Fitting a nanobody to a surface of lysines and aromatic rings

A protein surface that mixes lysines with aromatic rings poses two problems at once. Its greasy patches offer something to bury, but a charge buried along with them loses its water and needs a partner. The site here is such a surface, made of strands and loops on immunity protein 26 of a polymorphic toxin system from Paenibacillaceae. All structures and binding outcomes below are computed predictions, and none comes from an assay.

The target: MVRRKKAGTTKLGVNTKGKRKLVHCERSYFWYVKEDDEDYGRIKLFIVSDDKKFIVSYEVGQSKQVRIPFIVVMGLEFGGLKNGGRSSWVRVQTPLWDDEVITPGLVKTIIEWSLMGKESLVFVDWNGNVIC

The starting nanobody: QVQLQESGGGSVQAGGSLKLSCAASGRISRIYAMGWFRQAPGQDREFVATIFIGGITDYADSVKGRFTISRDNAKNTGYLQMNSLKPEDTAVYYCAALGFDGRDPDLASEYWGQGTQVTVSS

Here is the predicted structure of the unmutated complex.
Amino acid sequence: MVRRKKAGTTKLGVNTKGKRKLVHCERSYFWYVKEDDEDYGRIKLFIVSDDKKFIVSYEVGQSKQVRIPFIVVMGLEFGGLKNGGRSSWVRVQTPLWDDEVITPGLVKTIIEWSLMGKESLVFVDWNGNVIC
Amino acid sequence: QVQLQESGGGSVQAGGSLKLSCAASGRISRIYAMGWFRQAPGQDREFVATIFIGGITDYADSVKGRFTISRDNAKNTGYLQMNSLKPEDTAVYYCAALGFDGRDPDLASEYWGQGTQVTVSS
Repeated sequence: MVRRKKAGTTKLGVNTKGKRKLVHCERSYFWYVKEDDEDYGRIKLFIVSDDKKFIVSYEVGQSKQVRIPFIVVMGLEFGGLKNGGRSSWVRVQTPLWDDEVITPGLVKTIIEWSLMGKESLVFVDWNGNVIC
Repeated sequence: QVQLQESGGGSVQAGGSLKLSCAASGRISRIYAMGWFRQAPGQDREFVATIFIGGITDYADSVKGRFTISRDNAKNTGYLQMNSLKPEDTAVYYCAALGFDGRDPDLASEYWGQGTQVTVSS
């Protein structure tokens, strides 16, 4: 586990108590926020579809960081990720989202962007640095 | 508490083979995916291979045709057969698993092993 300088904190307004359900386009998703005690208490939003095909995690607080935010793709379903291309558990740059508070509206936005067809993805490493 | 234990690392000559194992133990009800990642000195950790619960596999381009990932769901153990090894494969290899909680199957968790050294001499 690599130690990192903690950039800002957005713990206020983050729901860490349990999972919540969201229905979008007749699909059910569960989302929840989980603190990673082994990584300086970083707070991660997980979004998991009921059928387990869509699974992503997003570090909360990236809107306050200077680097371009990214999301971790853990499941097989993600728009723009080609058959026979990059595997799951890749990190890709995202739009800048207002993530001060994790709301159902934000979760919906993340799901929509994640499933949308995209011409290209920018892949990053564990620290958010672009890789070829 | 879930633990991943890697084994099978070591030193081999170029062209040789090694088989890595990753055993998951503890309170984990369902392992959705198991994967291998590696980190060479001075480089970031990189993806090697993943196998999903349905048997779907994926590989990094640099290892396709040489490495084979497999899993034994009954033993909660994943394997990485590494053939035709090259000096460029030298790295610490980490096992990772994406599992679902036995009490709440909607909650995913990511687990990592401590790593095992693979050294390939020319």

Residues are numbered sequentially along each chain, without an antibody numbering scheme. The nanobody's CDR3 loop meets the target's K19, K52 and several hydrophobic side chains, while CDR1, CDR2 and the framework gather around the target's W89. Each mutant is built on the working design, the best so far, and compared with it.

The first mutant pairs D104E with S109Y in CDR3, and predicted binding is far worse than that of the starting design. D104 forms a salt bridge with the target's K19, and S109 hydrogen-bonds to its K34. The mutant has no reliable bound structure. A longer acid or a bulky ring could disturb these polar contacts, but their effects can't be separated.

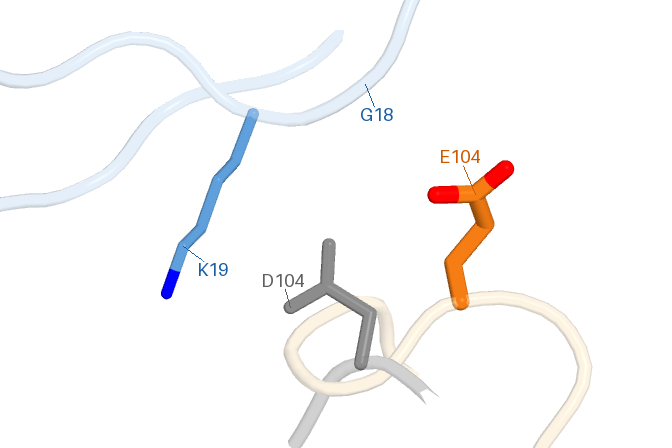
D104E beside the target's G18 and K19, with the old side chain in gray, the new one in orange and target residues in blue. These views use one predicted model apiece and draw its polar contacts as dashes; the text follows the consensus of the predictions, so the two can differ.

With A108P, also in CDR3, modelled binding worsens sharply. The backbone of A108 hydrogen-bonds to the target's Y32, and the mutant finds no convincing placement. Proline lacks an amide hydrogen and restricts the backbone, either of which could spoil that bond.

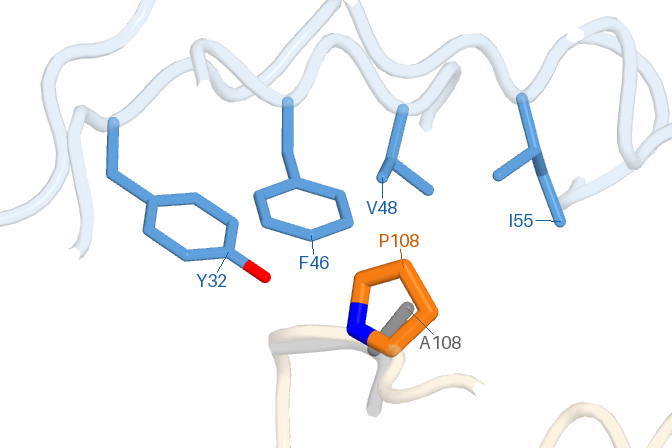
A108P near the target's Y32, F46, V48 and I55.

With R30I in CDR1, predicted binding is stronger. Neither side chain touches the target consistently, and framework D44 loses its contact with the target's D125, a like charge. These contacts offer no clear explanation. R30I enters the working design.

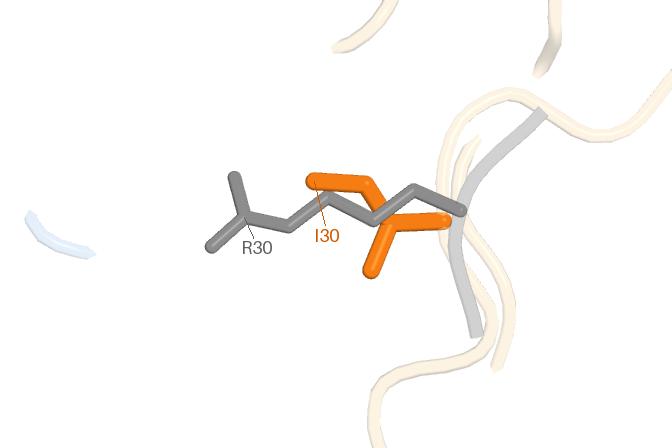
R30I, with no target residue near enough to draw.

After F100I and D106T in CDR3, the modelled interface is plausibly much less stable. F100 rests on the target's V48 and K52, while D106 lies against its F30 and forms a salt bridge with its K19. With both the ring and the charge removed, no dependable complex emerges, and either loss could be responsible.

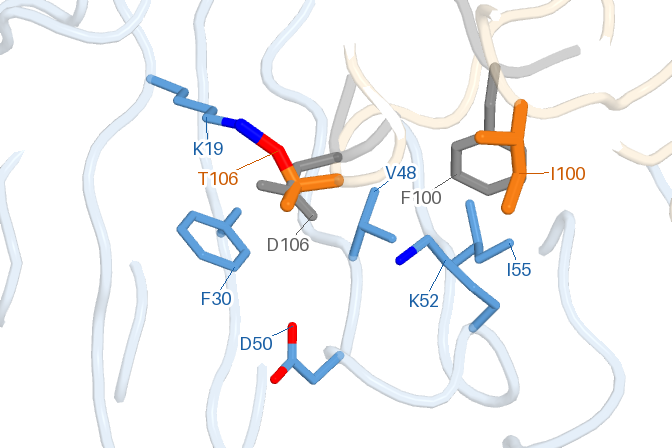
F100I and D106T among the target's K19, F30, V48, K52 and I55.

In the L107E variant, predicted recognition of the target is poorer. This CDR3 leucine lies against the target's K19 and Y32. Glutamate keeps only the Y32 contact and forms no salt bridge, and the binder's E110 loses touch with the target's W89. The position seems to use the lysine's hydrocarbon stem more than its charge.

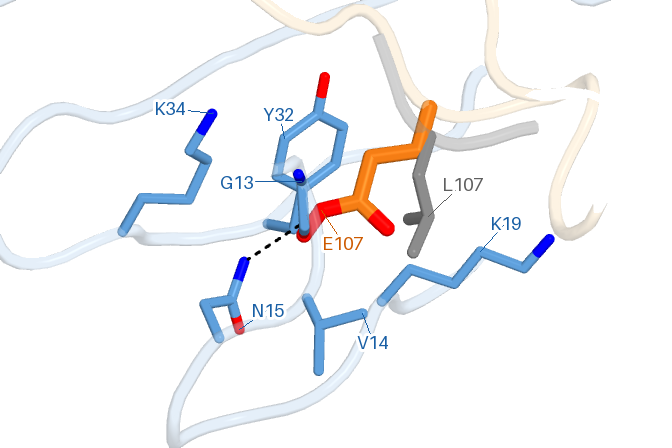
L107E near the target's V14, K19, Y32 and K34.

Computed binding after F52Y in CDR2 is on par with that of the working design. The phenylalanine touches the target's L76, S87 and S88. Tyrosine gives up S87 and adds hydrogen bonds to S88 and the backbone of the target's M74. These may only repay the cost of taking a hydroxyl out of water, and F52 stays.

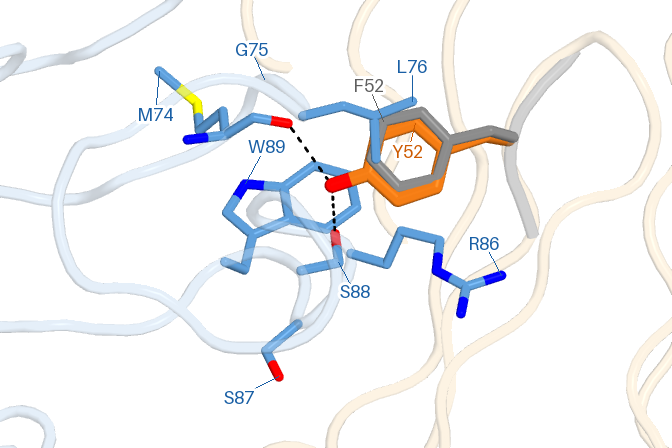
F52Y beside the target's M74, L76, S87 and S88.

With F52N and L107I together, predicted binding improves greatly. N52 only grazes the target's L76 and S88, while I107 keeps the contacts with its K19 and Y32 and also reaches its V14. Elsewhere, the binder's Y32 gains the target's G75, and the binder's D58 loses a hydrogen bond to the target's S87 backbone. The branched isoleucine may fit better, or the smaller asparagine may let the loops settle. Both are carried forward and share the credit.

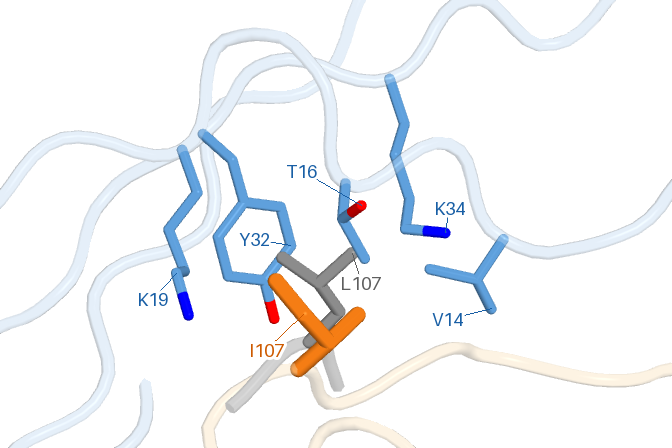
L107I with the target's V14, K19, Y32 and K34.

With A33I in CDR1 and R103D in CDR3, modelled binding is much weaker. A33 sits on the target's W89, and isoleucine adds a contact with its M74. Position 103 makes no lasting contact in either form. The binder's Y32 trades the target's G75 for a hydrogen bond to its K52 backbone, and E110 loses a hydrogen bond to the target's W89. Extra bulk may displace these residues, though the charge reversal could also matter.

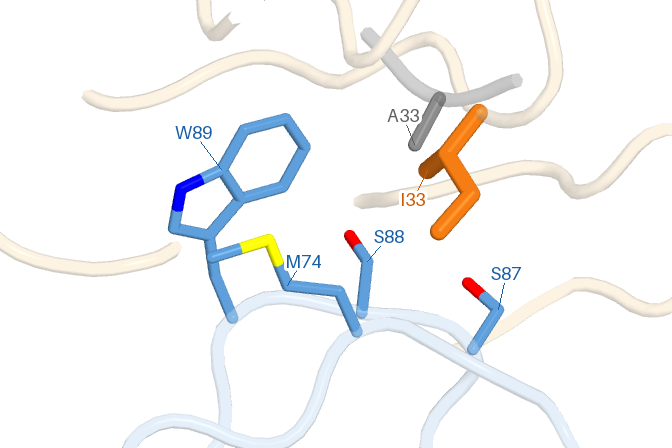
A33I near the target's M74, S88 and W89.

After A33Y and D106L, the predicted interface is plausibly far less stable, with no trustworthy bound arrangement. Tyrosine puts a large ring where a methyl group meets the target's W89, and leucine cannot maintain the salt bridge to its K19. Crowding and lost charge are both reasonable suspects.

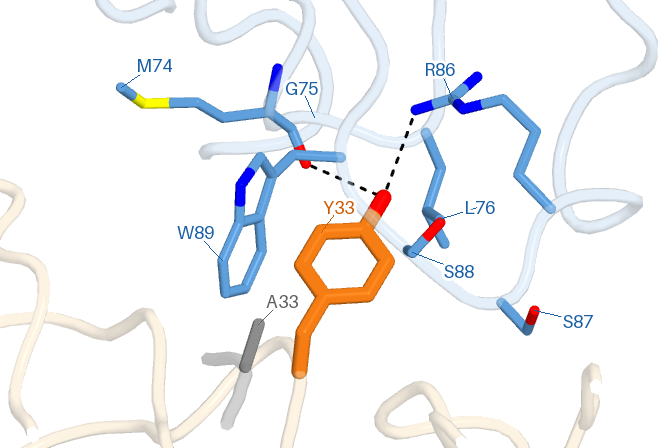
A33Y beside the target's M74, L76, S88 and W89.

In the variant with D106E and I107K, computed recognition is much poorer. E106 retains the salt bridge to the target's K19 and the contact with its F30. K107 still touches the target's K19 and Y32 but misses V14. With so much preserved, the size of the drop is hard to explain from contacts. The longer acid may strain the loop, or the new lysine may be unwelcome beside K19.

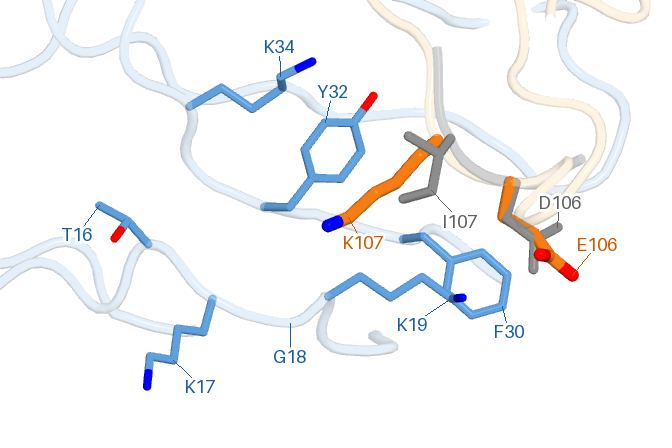
D106E and I107K near the target's K19, F30, Y32 and K34.

Predicted binding after D106G alone is far worse than that of the working design. Glycine loses the salt bridge and only brushes the target's K19 and F30, while the binder's E110 ends up near the target's like-charged D36. This isolates the aspartate, which probably both pairs with K19 and steadies the loop.

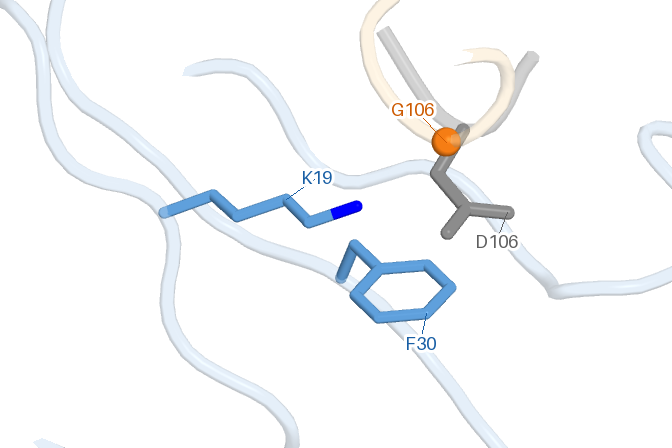
D106G with the target's K19 and F30.

With T50A in CDR2 and G99I in CDR3, modelled binding improves. Alanine touches the target's W89 as threonine does, and position 99 has no consistent contact before or after. The binder's I30 now reaches the target's K52, while its L98 leaves W89. A smaller neighbor may suit the tryptophan, or replacing glycine may stiffen CDR3. Both mutations join the working design.

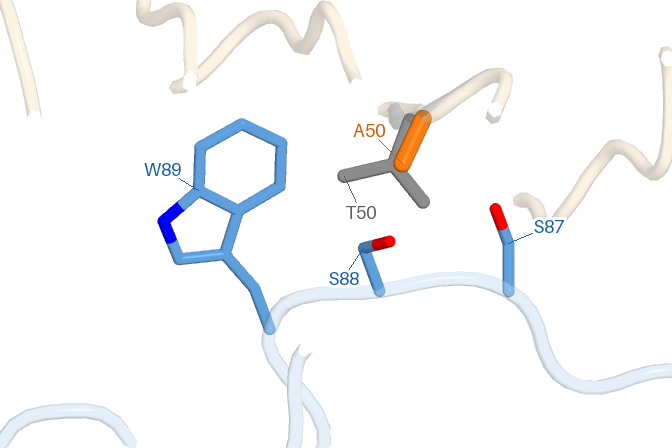
T50A beside the target's S87, S88 and W89.

With G102P and A108V in CDR3, predicted binding stays about the same. Position 102 remains without a stable contact. V108 keeps the backbone hydrogen bond to the target's Y32 and adds a contact with its F46. Other contacts shuffle: D106 gains a salt bridge to the target's K52, L98 swaps the target's I55 for its W89, and I30 and F100 each lose a partner. Gains and losses seem to cancel, and neither mutation is kept.

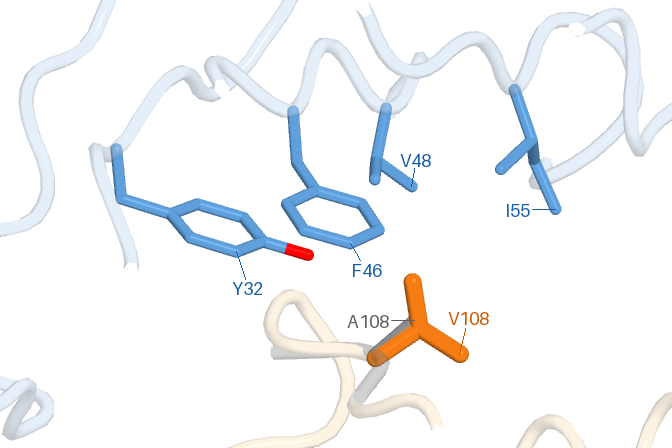
A108V near the target's Y32, F46, V48 and I55.

After Y32W in CDR1 and D101F in CDR3, the computed interface is plausibly much less stable. The binder's Y32 lies on the target's I55 and G75. Tryptophan keeps I55 but exchanges G75 for the target's K52, which the binder's I30 no longer touches. Position 101 has no regular partner either way. The larger ring may fit badly, or losing the aspartate may unsettle CDR3.

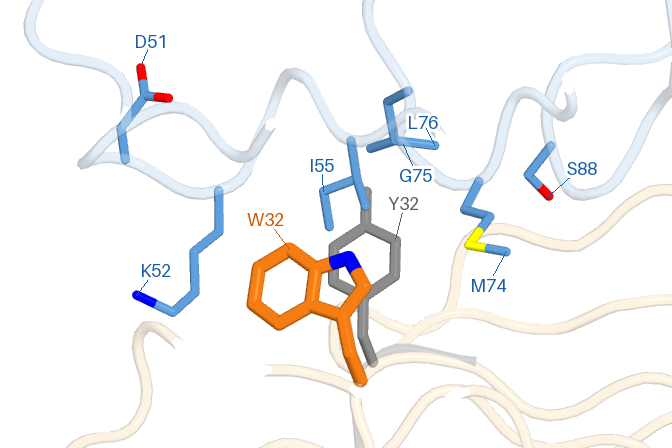
Y32W among the target's K52, I55, M74 and G75.

In the variant with I107L and A108V, predicted recognition is poorer. Leucine touches the target's K19 and Y32 just as isoleucine does, and V108 again reaches its F46. The binder's L98 shifts from the target's I55 to its W89, and E110 approaches its D36. Because A108V appears tolerated alongside G102P, suspicion falls on the leucine, though it is not changed alone. The working design stands.

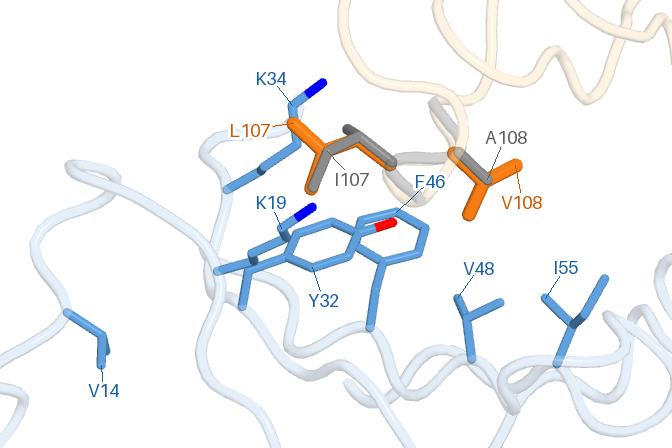
I107L and A108V near the target's K19, Y32, F46 and V48.

The best design overall carries R30I, T50A, F52N, G99I and L107I. It is predicted to bind far better than the starting nanobody, with a confidently modelled interface.

The final sequence: QVQLQESGGGSVQAGGSLKLSCAASGRISIIYAMGWFRQAPGQDREFVAAINIGGITDYADSVKGRFTISRDNAKNTGYLQMNSLKPEDTAVYYCAALIFDGRDPDIASEYWGQGTQVTVSS

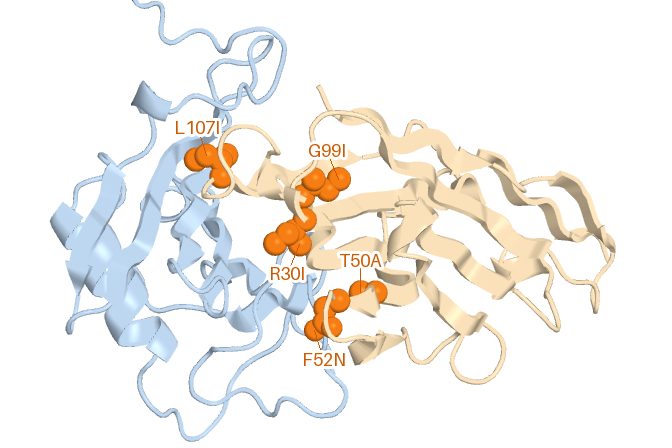
The final complex, with the target in pale blue, the binder in pale orange and side chains that differ from the start as orange spheres.

For this target, the predictions favor a CDR3 that meets K19 with both charge and grease: aspartates at binder positions 104 and, most clearly, 106, and a hydrophobic side chain at 107, preferably isoleucine. Position 108 needs a backbone able to hydrogen-bond to the target's Y32. The binder's Y32, L98 and F100 cover the patch around the target's I55, and its E110 pairs with the target's K44. Around the target's W89, the favored design has alanines at 33 and 50, with framework F37 alongside, while R45 and W112 rest on the target's W126. Isoleucine at 30 helps, and position 52 can do without a ring.

The predictions argue against proline at 108, charge at 107 and replacing D106. On the weaker evidence of paired mutations, they also discourage larger side chains at 32, 33 and 104 and a smaller one at 100. Added contacts alone do not reliably improve predicted binding here.